The starting design was a nanobody directed at a GntR family transcriptional regulator from Lachnospiraceae, and it met the target with all three CDRs. All structures and binding outcomes described here were predicted by computation, and none came from an assay. Residues are numbered sequentially along each chain, without an antibody numbering scheme.

Target: MAVINYRDARPIYEQIADHYKQLILSGVMQEDEQMPSVRALAVELATNPNTIQKAYAELTREGFMYTVKGKGNFVAGNPNLMDRKKDELKNRLSEIRKEGAQLGIDMDALWAQTREDN

Starting nanobody: QVQLQESGGGLVQAGGSLRLSCAASGRNIFLLSLGWFRQAPGTEREFVAAIRIFSGSTYYADSVKGRFTISIDKAKNTVYLQMNSLKPEDTAVYYCAASYSLDIEKRAHYWGQGTQVTVSS

Predicted starting complex, target first:
Amino acid sequence: MAVINYRDARPIYEQIADHYKQLILSGVMQEDEQMPSVRALAVELATNPNTIQKAYAELTREGFMYTVKGKGNFVAGNPNLMDRKKDELKNRLSEIRKEGAQLGIDMDALWAQTREDN
Amino acid sequence: QVQLQESGGGLVQAGGSLRLSCAASGRNIFLLSLGWFRQAPGTEREFVAAIRIFSGSTYYADSVKGRFTISIDKAKNTVYLQMNSLKPEDTAVYYCAASYSLDIEKRAHYWGQGTQVTVSS
């Protein structure tokens, strides 16, 4: 079990942010549930507190989390989070298809290969 | 989603020992803490022990300090509770718990089904 995969090419703060987004979207972490403190989580994961702060800033900006000054960070209630995530994924897929098409790649064939890898 | 499976419960005489195991399985498991709680009939579930997965820091209820030891085998995704010098008061259903919080006493996200421990006089 690992929160951070150092062999993952993504920045560590992005891995942390994605972890919590998945927990919130799945309902495992519920509205108004308190997040681990930045300092305590940084100690537990042996990472820089600024990395945790950057991950939490991303969560807040995207509507997954809110801050109560002097109290900490909490899971936000946002009924449109799943729809927004689907739209985000759709846009990313569209950009990937554009890039592949510009390179002359058969993107339908490439997509079929990703399903086989599963 | 995380599934927790306890084992190792049973009947033992006072002064004896038991070792409980809890295997965690599931995908995308980024848990921060694992622990054990117990509940005797007619009582509230009470905290027994916890371990923070990455740091290895351990925490114990006062009633079990010096007698119980929590440990983890990360390769097997299994947490253990070694229970020594057992007393009749330790009789309870023991539950494994898992949390995305550092303070499992405040919030546990997953629970096992429980395993019975009975300590006879």

CDR1 lay against the target's N-terminal loop and the helical residues His19 and Leu41, while CDR2 gathered around the target's Glu44. CDR3 spanned the target's Leu23, Val28 and Pro36 and formed a salt bridge with its Glu33. Each variant was compared with the parent, the best design up to that point.

The first variant had glutamine in place of CDR3 His109, which had packed against the target's Val28 and Glu33 and hydrogen-bonded to the latter. It was predicted to bind far worse. No reliable pose emerged, but the result suggested that a polar amide could not stand in for the ring.

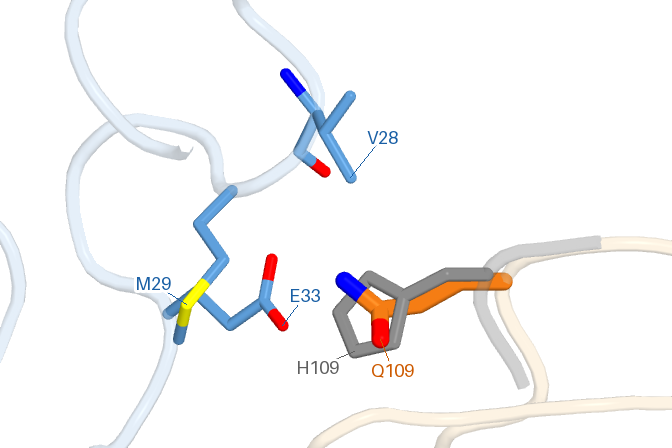
Glutamine (orange) in place of His109 (gray) near target Val28 and Glu33 (blue), with the variant laid onto the parent's pose. Dashes in these pictures mark polar contacts in a single prediction; the discussion ignores those that don't recur across predictions.

In CDR2, isoleucine was tried in place of Phe54, whose ring touched the target's Met1, Val3, Glu44 and Leu45. The replacement was predicted to weaken binding. Isoleucine kept the backbone hydrogen bond to Glu44 but packed only on that residue, so it may have brought awkward branched bulk with little contact in return.

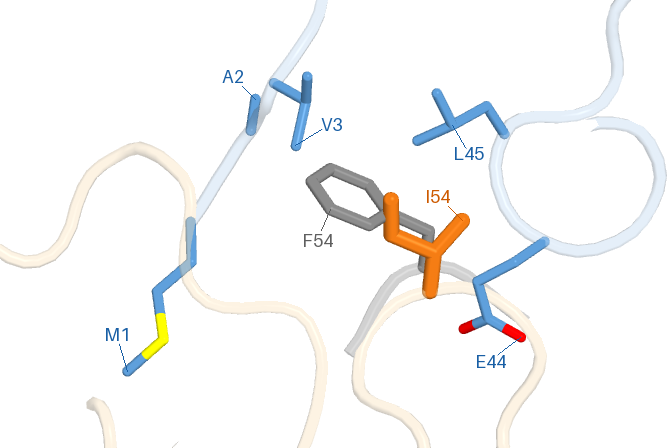
Isoleucine in place of Phe54, with target Met1, Val3, Glu44 and Leu45.

Another variant combined leucine in place of Asn28, a CDR1 residue without steady target contact, with lysine in place of His109, the partner of the target's Val28 and Glu33. Predicted binding was worse, and the pose was uncertain. A positive charge near Glu33 was apparently not enough, although either replacement could have been responsible.

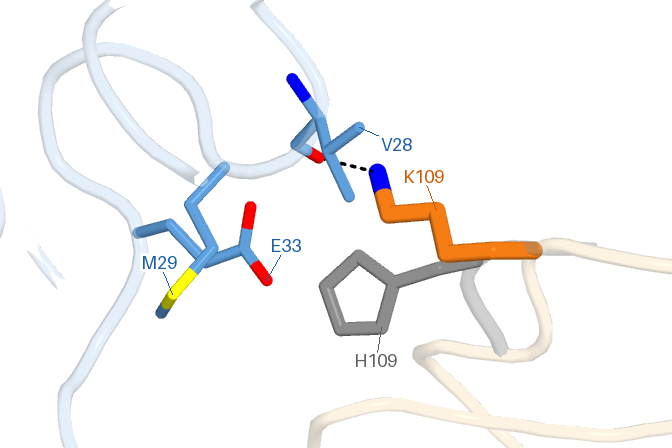
Lysine in place of His109, with target Val28, Met29 and Glu33.

CDR1 Leu32 rested on the target's Leu41. With phenylalanine in its place, the nanobody was predicted to bind worse. The ring touched the target's Pro36 instead, and binder Leu31 lost the target's Met1, suggesting that the larger side chain had displaced the loop.

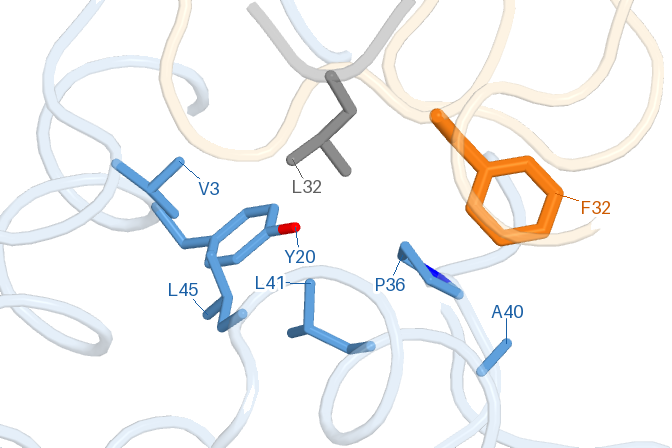
Phenylalanine in place of Leu32, with target Pro36, Ala40 and Leu41.

Tryptophan in place of CDR1 Phe30 was paired with leucine in place of CDR3 Tyr100. The phenylalanine had touched the target's Val3 and His19, and the tyrosine its His19, Leu23 and Val28. Together they were predicted to weaken binding. Tryptophan added packing and hydrogen bonds to the target's N-terminal backbone, but Leu100 no longer reached His19, and binder Phe54 and Asn77 each lost a contact. These losses may have outweighed the gains.

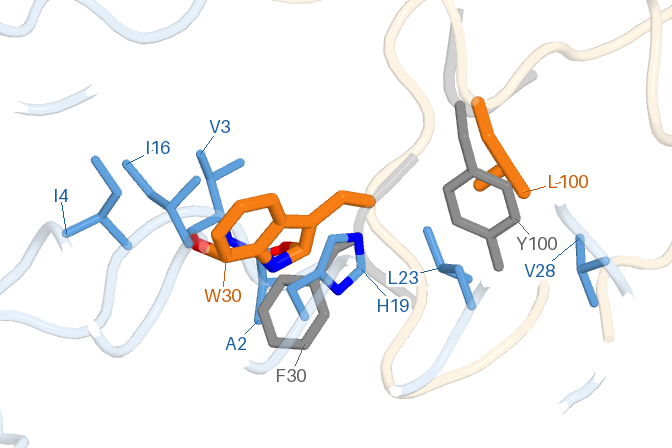
Tryptophan in place of Phe30 and leucine in place of Tyr100, with target Ala2, Val3, His19, Leu23 and Val28.

The next variant carried alanine in place of Phe30, which lay on the target's Val3 and His19, and glycine in place of CDR3 Arg107, which bonded to the target's Glu33 and Val28 backbone. It was predicted to bind far worse and had no dependable pose. Removing a hydrophobic contact and a salt bridge together probably cost too much, though their shares were unknown.

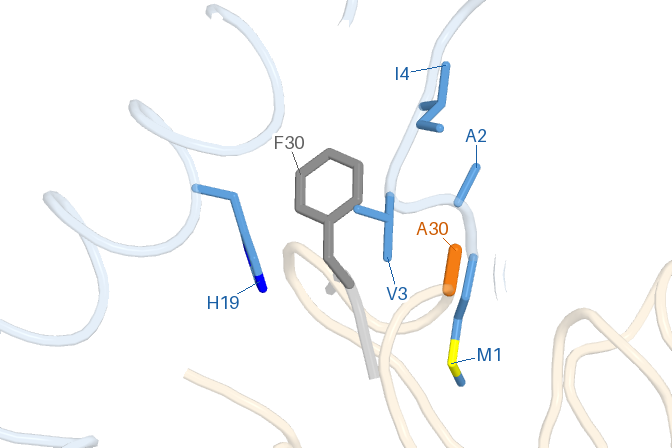
Alanine in place of Phe30 near target Val3 and His19, with the variant laid onto the parent's pose.

Phenylalanine in place of CDR1 Ile29, which touched the target's Met1, was combined with glycine in place of Phe54, which lay between the target's N-terminus and its Glu44 and Leu45. The pair was predicted to strengthen binding, and this variant became the parent. Phe29 only grazed the target's Met1 and His19, while Gly54 kept just the backbone bond to Glu44. The contacts did not explain the gain, although glycine may have let CDR2 settle more comfortably.

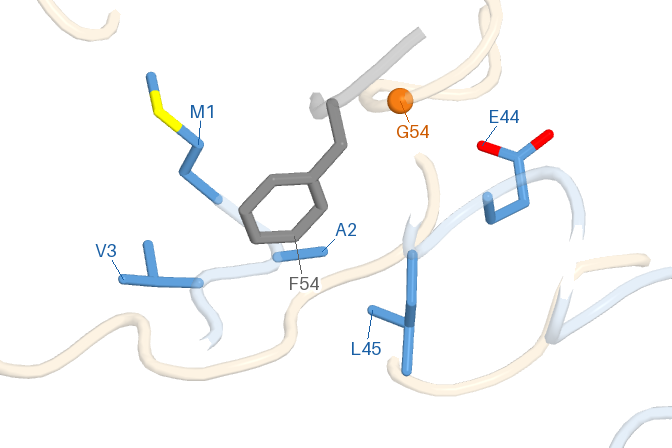
Glycine in place of Phe54, with target Met1, Val3, Glu44 and Leu45.

Histidine was then put in place of the loosely engaged Phe29, and aspartate in place of CDR2 Ile53, which packed on the target's Met1. Predicted binding was essentially unchanged, so the parent stayed. His29 packed on the target's Met1 and Val3, Asp53 merely brushed its Glu44, and binder Phe30 gained its Tyr20. Small gains and losses may have cancelled.

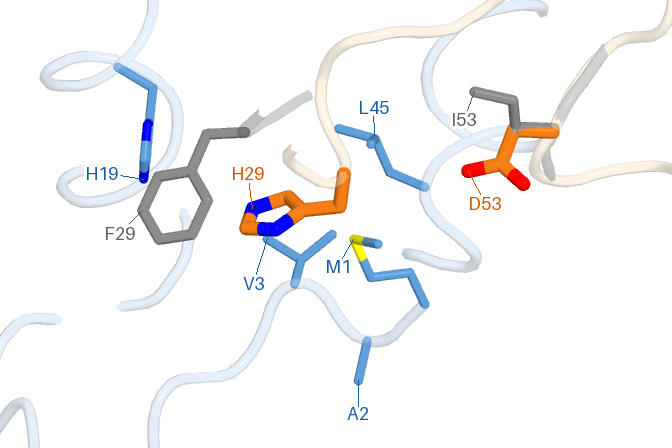
Histidine in place of Phe29 and aspartate in place of Ile53 near target Met1, Val3 and His19, with the parent laid onto the new pose.

Phe30 now touched the target's Val3, His19 and Leu45. Leucine in its place was predicted to strengthen binding and was carried forward. It packed on the target's His19, Tyr20 and Leu45, while binder Asn28 gained the target's Met1. A smaller aliphatic side chain seemed to fit between these two helices better than a ring.

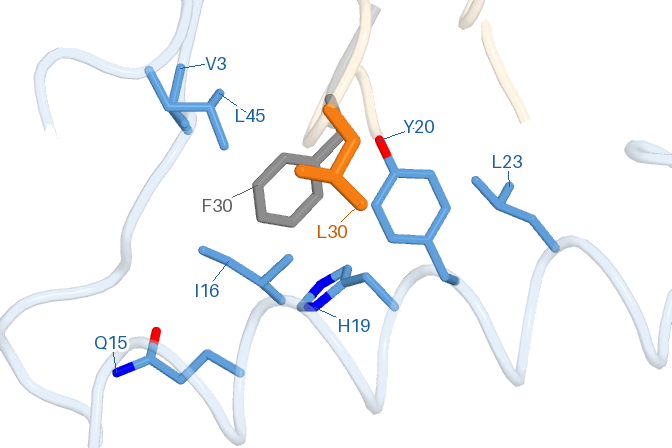
Leucine in place of Phe30, with target His19, Tyr20 and Leu45.

Glutamine in place of Phe29, which by then packed on the target's Val3, Ile4 and His19, left predicted binding about the same and was not kept. Glutamine made only glancing contact with the target's Ala2 and Val3, and binder Leu30 exchanged the target's Leu45 for Leu23. The ring's packing therefore appeared dispensable.

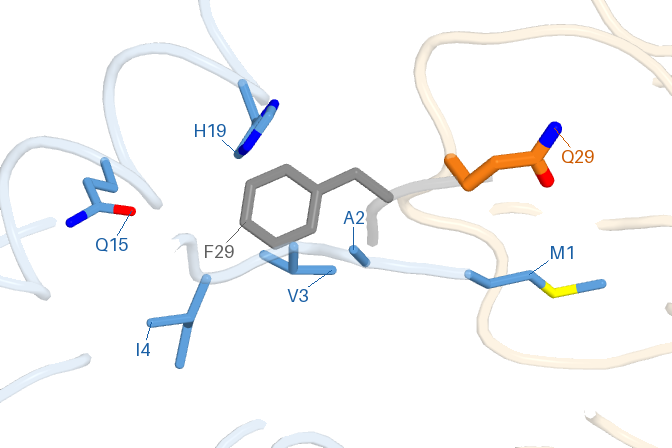
Glutamine in place of Phe29, with target Ala2, Val3, Ile4 and His19.

A further variant had isoleucine in place of Leu32, then against the target's Pro36 and Leu41, and threonine in place of Ile53, against its Met1. It was predicted to bind better and became the parent. Both positions kept their contacts, and Ile32 also reached the target's Glu44, which binder Leu102 released. Binder Arg52 gained a salt bridge to Glu44, and framework Ile72 met the target's Met1. Better seating around Glu44 was a plausible cause, but neither replacement could be credited alone.

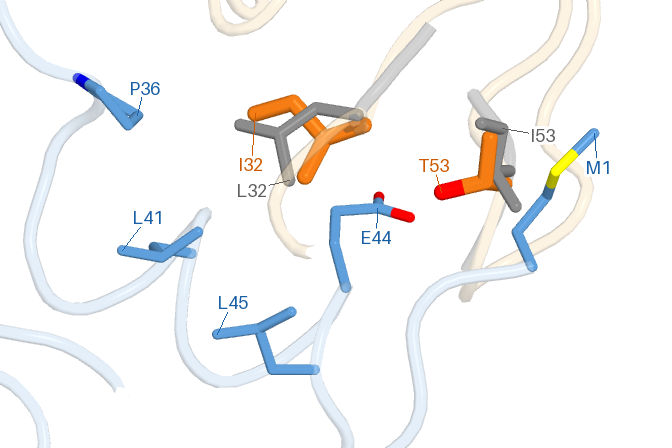
Isoleucine in place of Leu32 and threonine in place of Ile53, with target Met1, Pro36, Leu41 and Glu44.

Asparagine in place of Ser57, a CDR2 residue with no stable target contact, made no appreciable difference to predicted binding and was set aside. It too stayed clear of the target, which probably accounted for the tolerance.

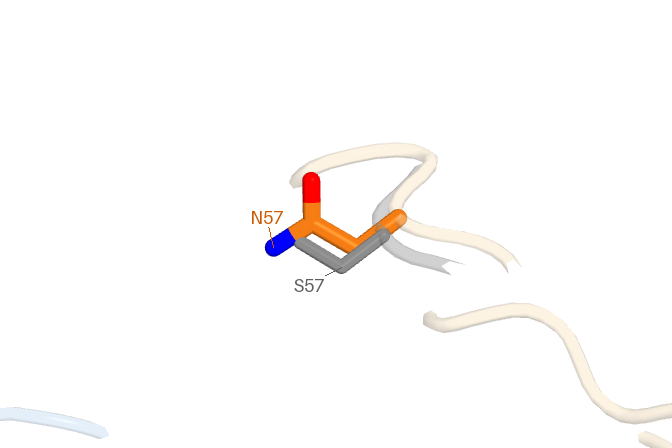
Asparagine in place of Ser57, with no target residue close enough to be drawn.

Tyrosine in place of Thr53, which touched the target's Met1, accompanied tryptophan in place of CDR3 Leu102, which touched its Pro36 and Ala40. This variant was predicted to bind worse. Tyr53 added a hydrogen bond to the Met1 backbone and packing on the target's Val3, while Trp102 traded Pro36 for the target's Glu44. Binder Arg52 lost its salt bridge and Ile32 lost the target's Leu41, suggesting that the added bulk disturbed neighboring contacts.

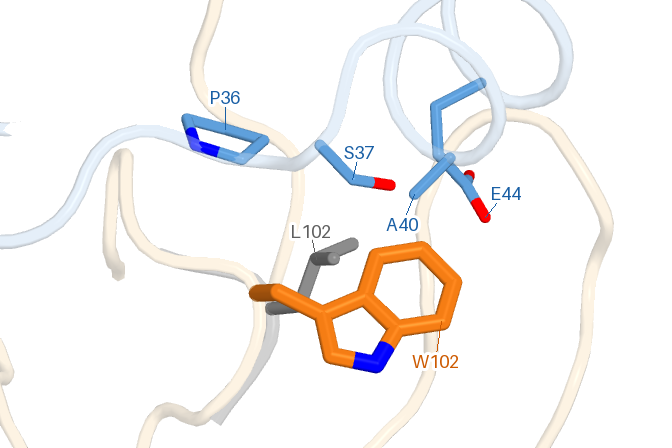
Tryptophan in place of Leu102, with target Pro36, Ala40 and Glu44.

Phenylalanine was introduced in place of both Leu30, which lay on the target's His19, Tyr20 and Leu45, and CDR1 Leu34, which scarcely reached its Met1. The replacements were predicted to weaken binding. Phe34 packed on Met1 and Phe30 exchanged Tyr20 for the target's Ile16, while binder Asn28 and Phe29 lost contacts. The two rings may have crowded CDR1.

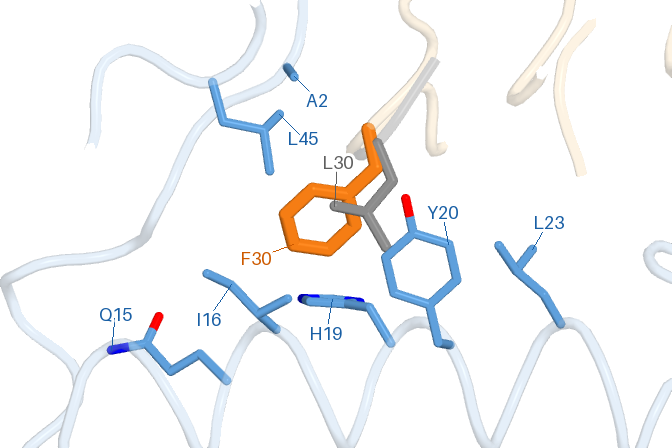
Phenylalanine in place of Leu30, with target Ile16, His19, Tyr20 and Leu45.

The same phenylalanine in place of Leu30, at the target's His19, Tyr20 and Leu45, was also paired with leucine in place of Gly54, whose backbone bonded to the target's Glu44. Binding was predicted to be far worse. Phe30 again left Tyr20. Leu54 packed on Glu44 and Leu45, but the backbone bonds from binder positions 54 and 55 to Glu44 were both lost. New hydrogen bonds to the target's N-terminus apparently did not compensate.

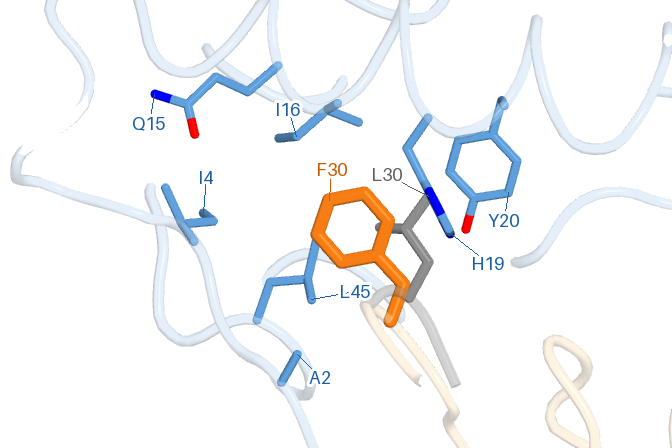
Phenylalanine in place of Leu30, with target Ile4, Ile16, His19, Tyr20 and Leu45.

Valine in place of Asn28, which touched the target's Met1, was tested with leucine in place of Phe29, which touched its Ala2, Val3, Ile16 and His19. Predicted binding held roughly level, and the parent was retained. Binder Val28 kept Met1, while Leu29 packed on the target's Val3, Ile4 and His19 and made a backbone hydrogen bond to His19. This edge of CDR1 seemed to accept several side chains.

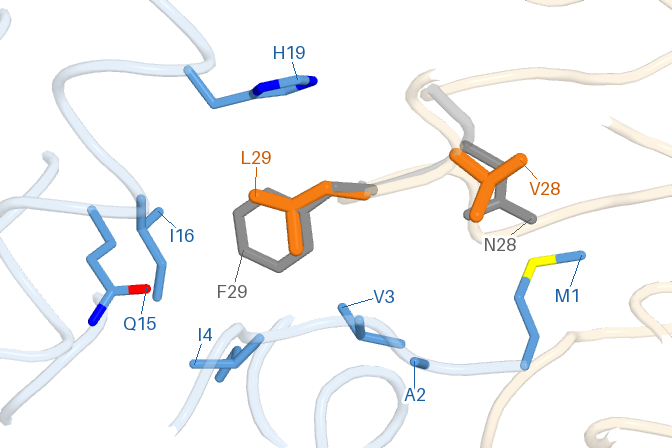
Valine in place of Asn28 and leucine in place of Phe29, with target Met1, Val3, Ile4 and His19.

The best design overall thus differed from the start by Phe29, Leu30, Ile32, Thr53 and Gly54. It was predicted to bind far better than the starting nanobody, with a confidently modelled interface.

Final nanobody: QVQLQESGGGLVQAGGSLRLSCAASGRNFLLISLGWFRQAPGTEREFVAAIRTGSGSTYYADSVKGRFTISIDKAKNTVYLQMNSLKPEDTAVYYCAASYSLDIEKRAHYWGQGTQVTVSS

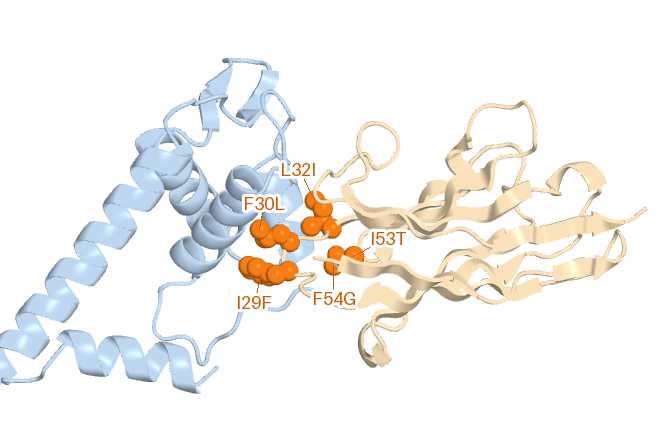
The final complex, with the target pale blue, the binder pale orange and the side chains that differ from the start as orange spheres.

For this target, the predictions favored medium-sized aliphatic side chains in CDR1: leucine at binder position 30 against the target's His19, Tyr20 and Leu45, and isoleucine at 32 against its Pro36 and Leu41. Around the target's Glu44, they favored a salt bridge from Arg52 and backbone hydrogen bonds from Gly54 and Ser55, with a compact threonine at 53. In CDR3, they supported keeping His109 and, on less direct evidence, Arg107 at the target's Val28 and Glu33, with Tyr100 and Leu102 covering the nearby nonpolar surface. Binder positions 29 and 57 were permissive. The predictions argued against rings at 30 and 32, branched side chains at 54, and added bulk that won contacts with the target's N-terminus at the expense of the bonds to Glu44.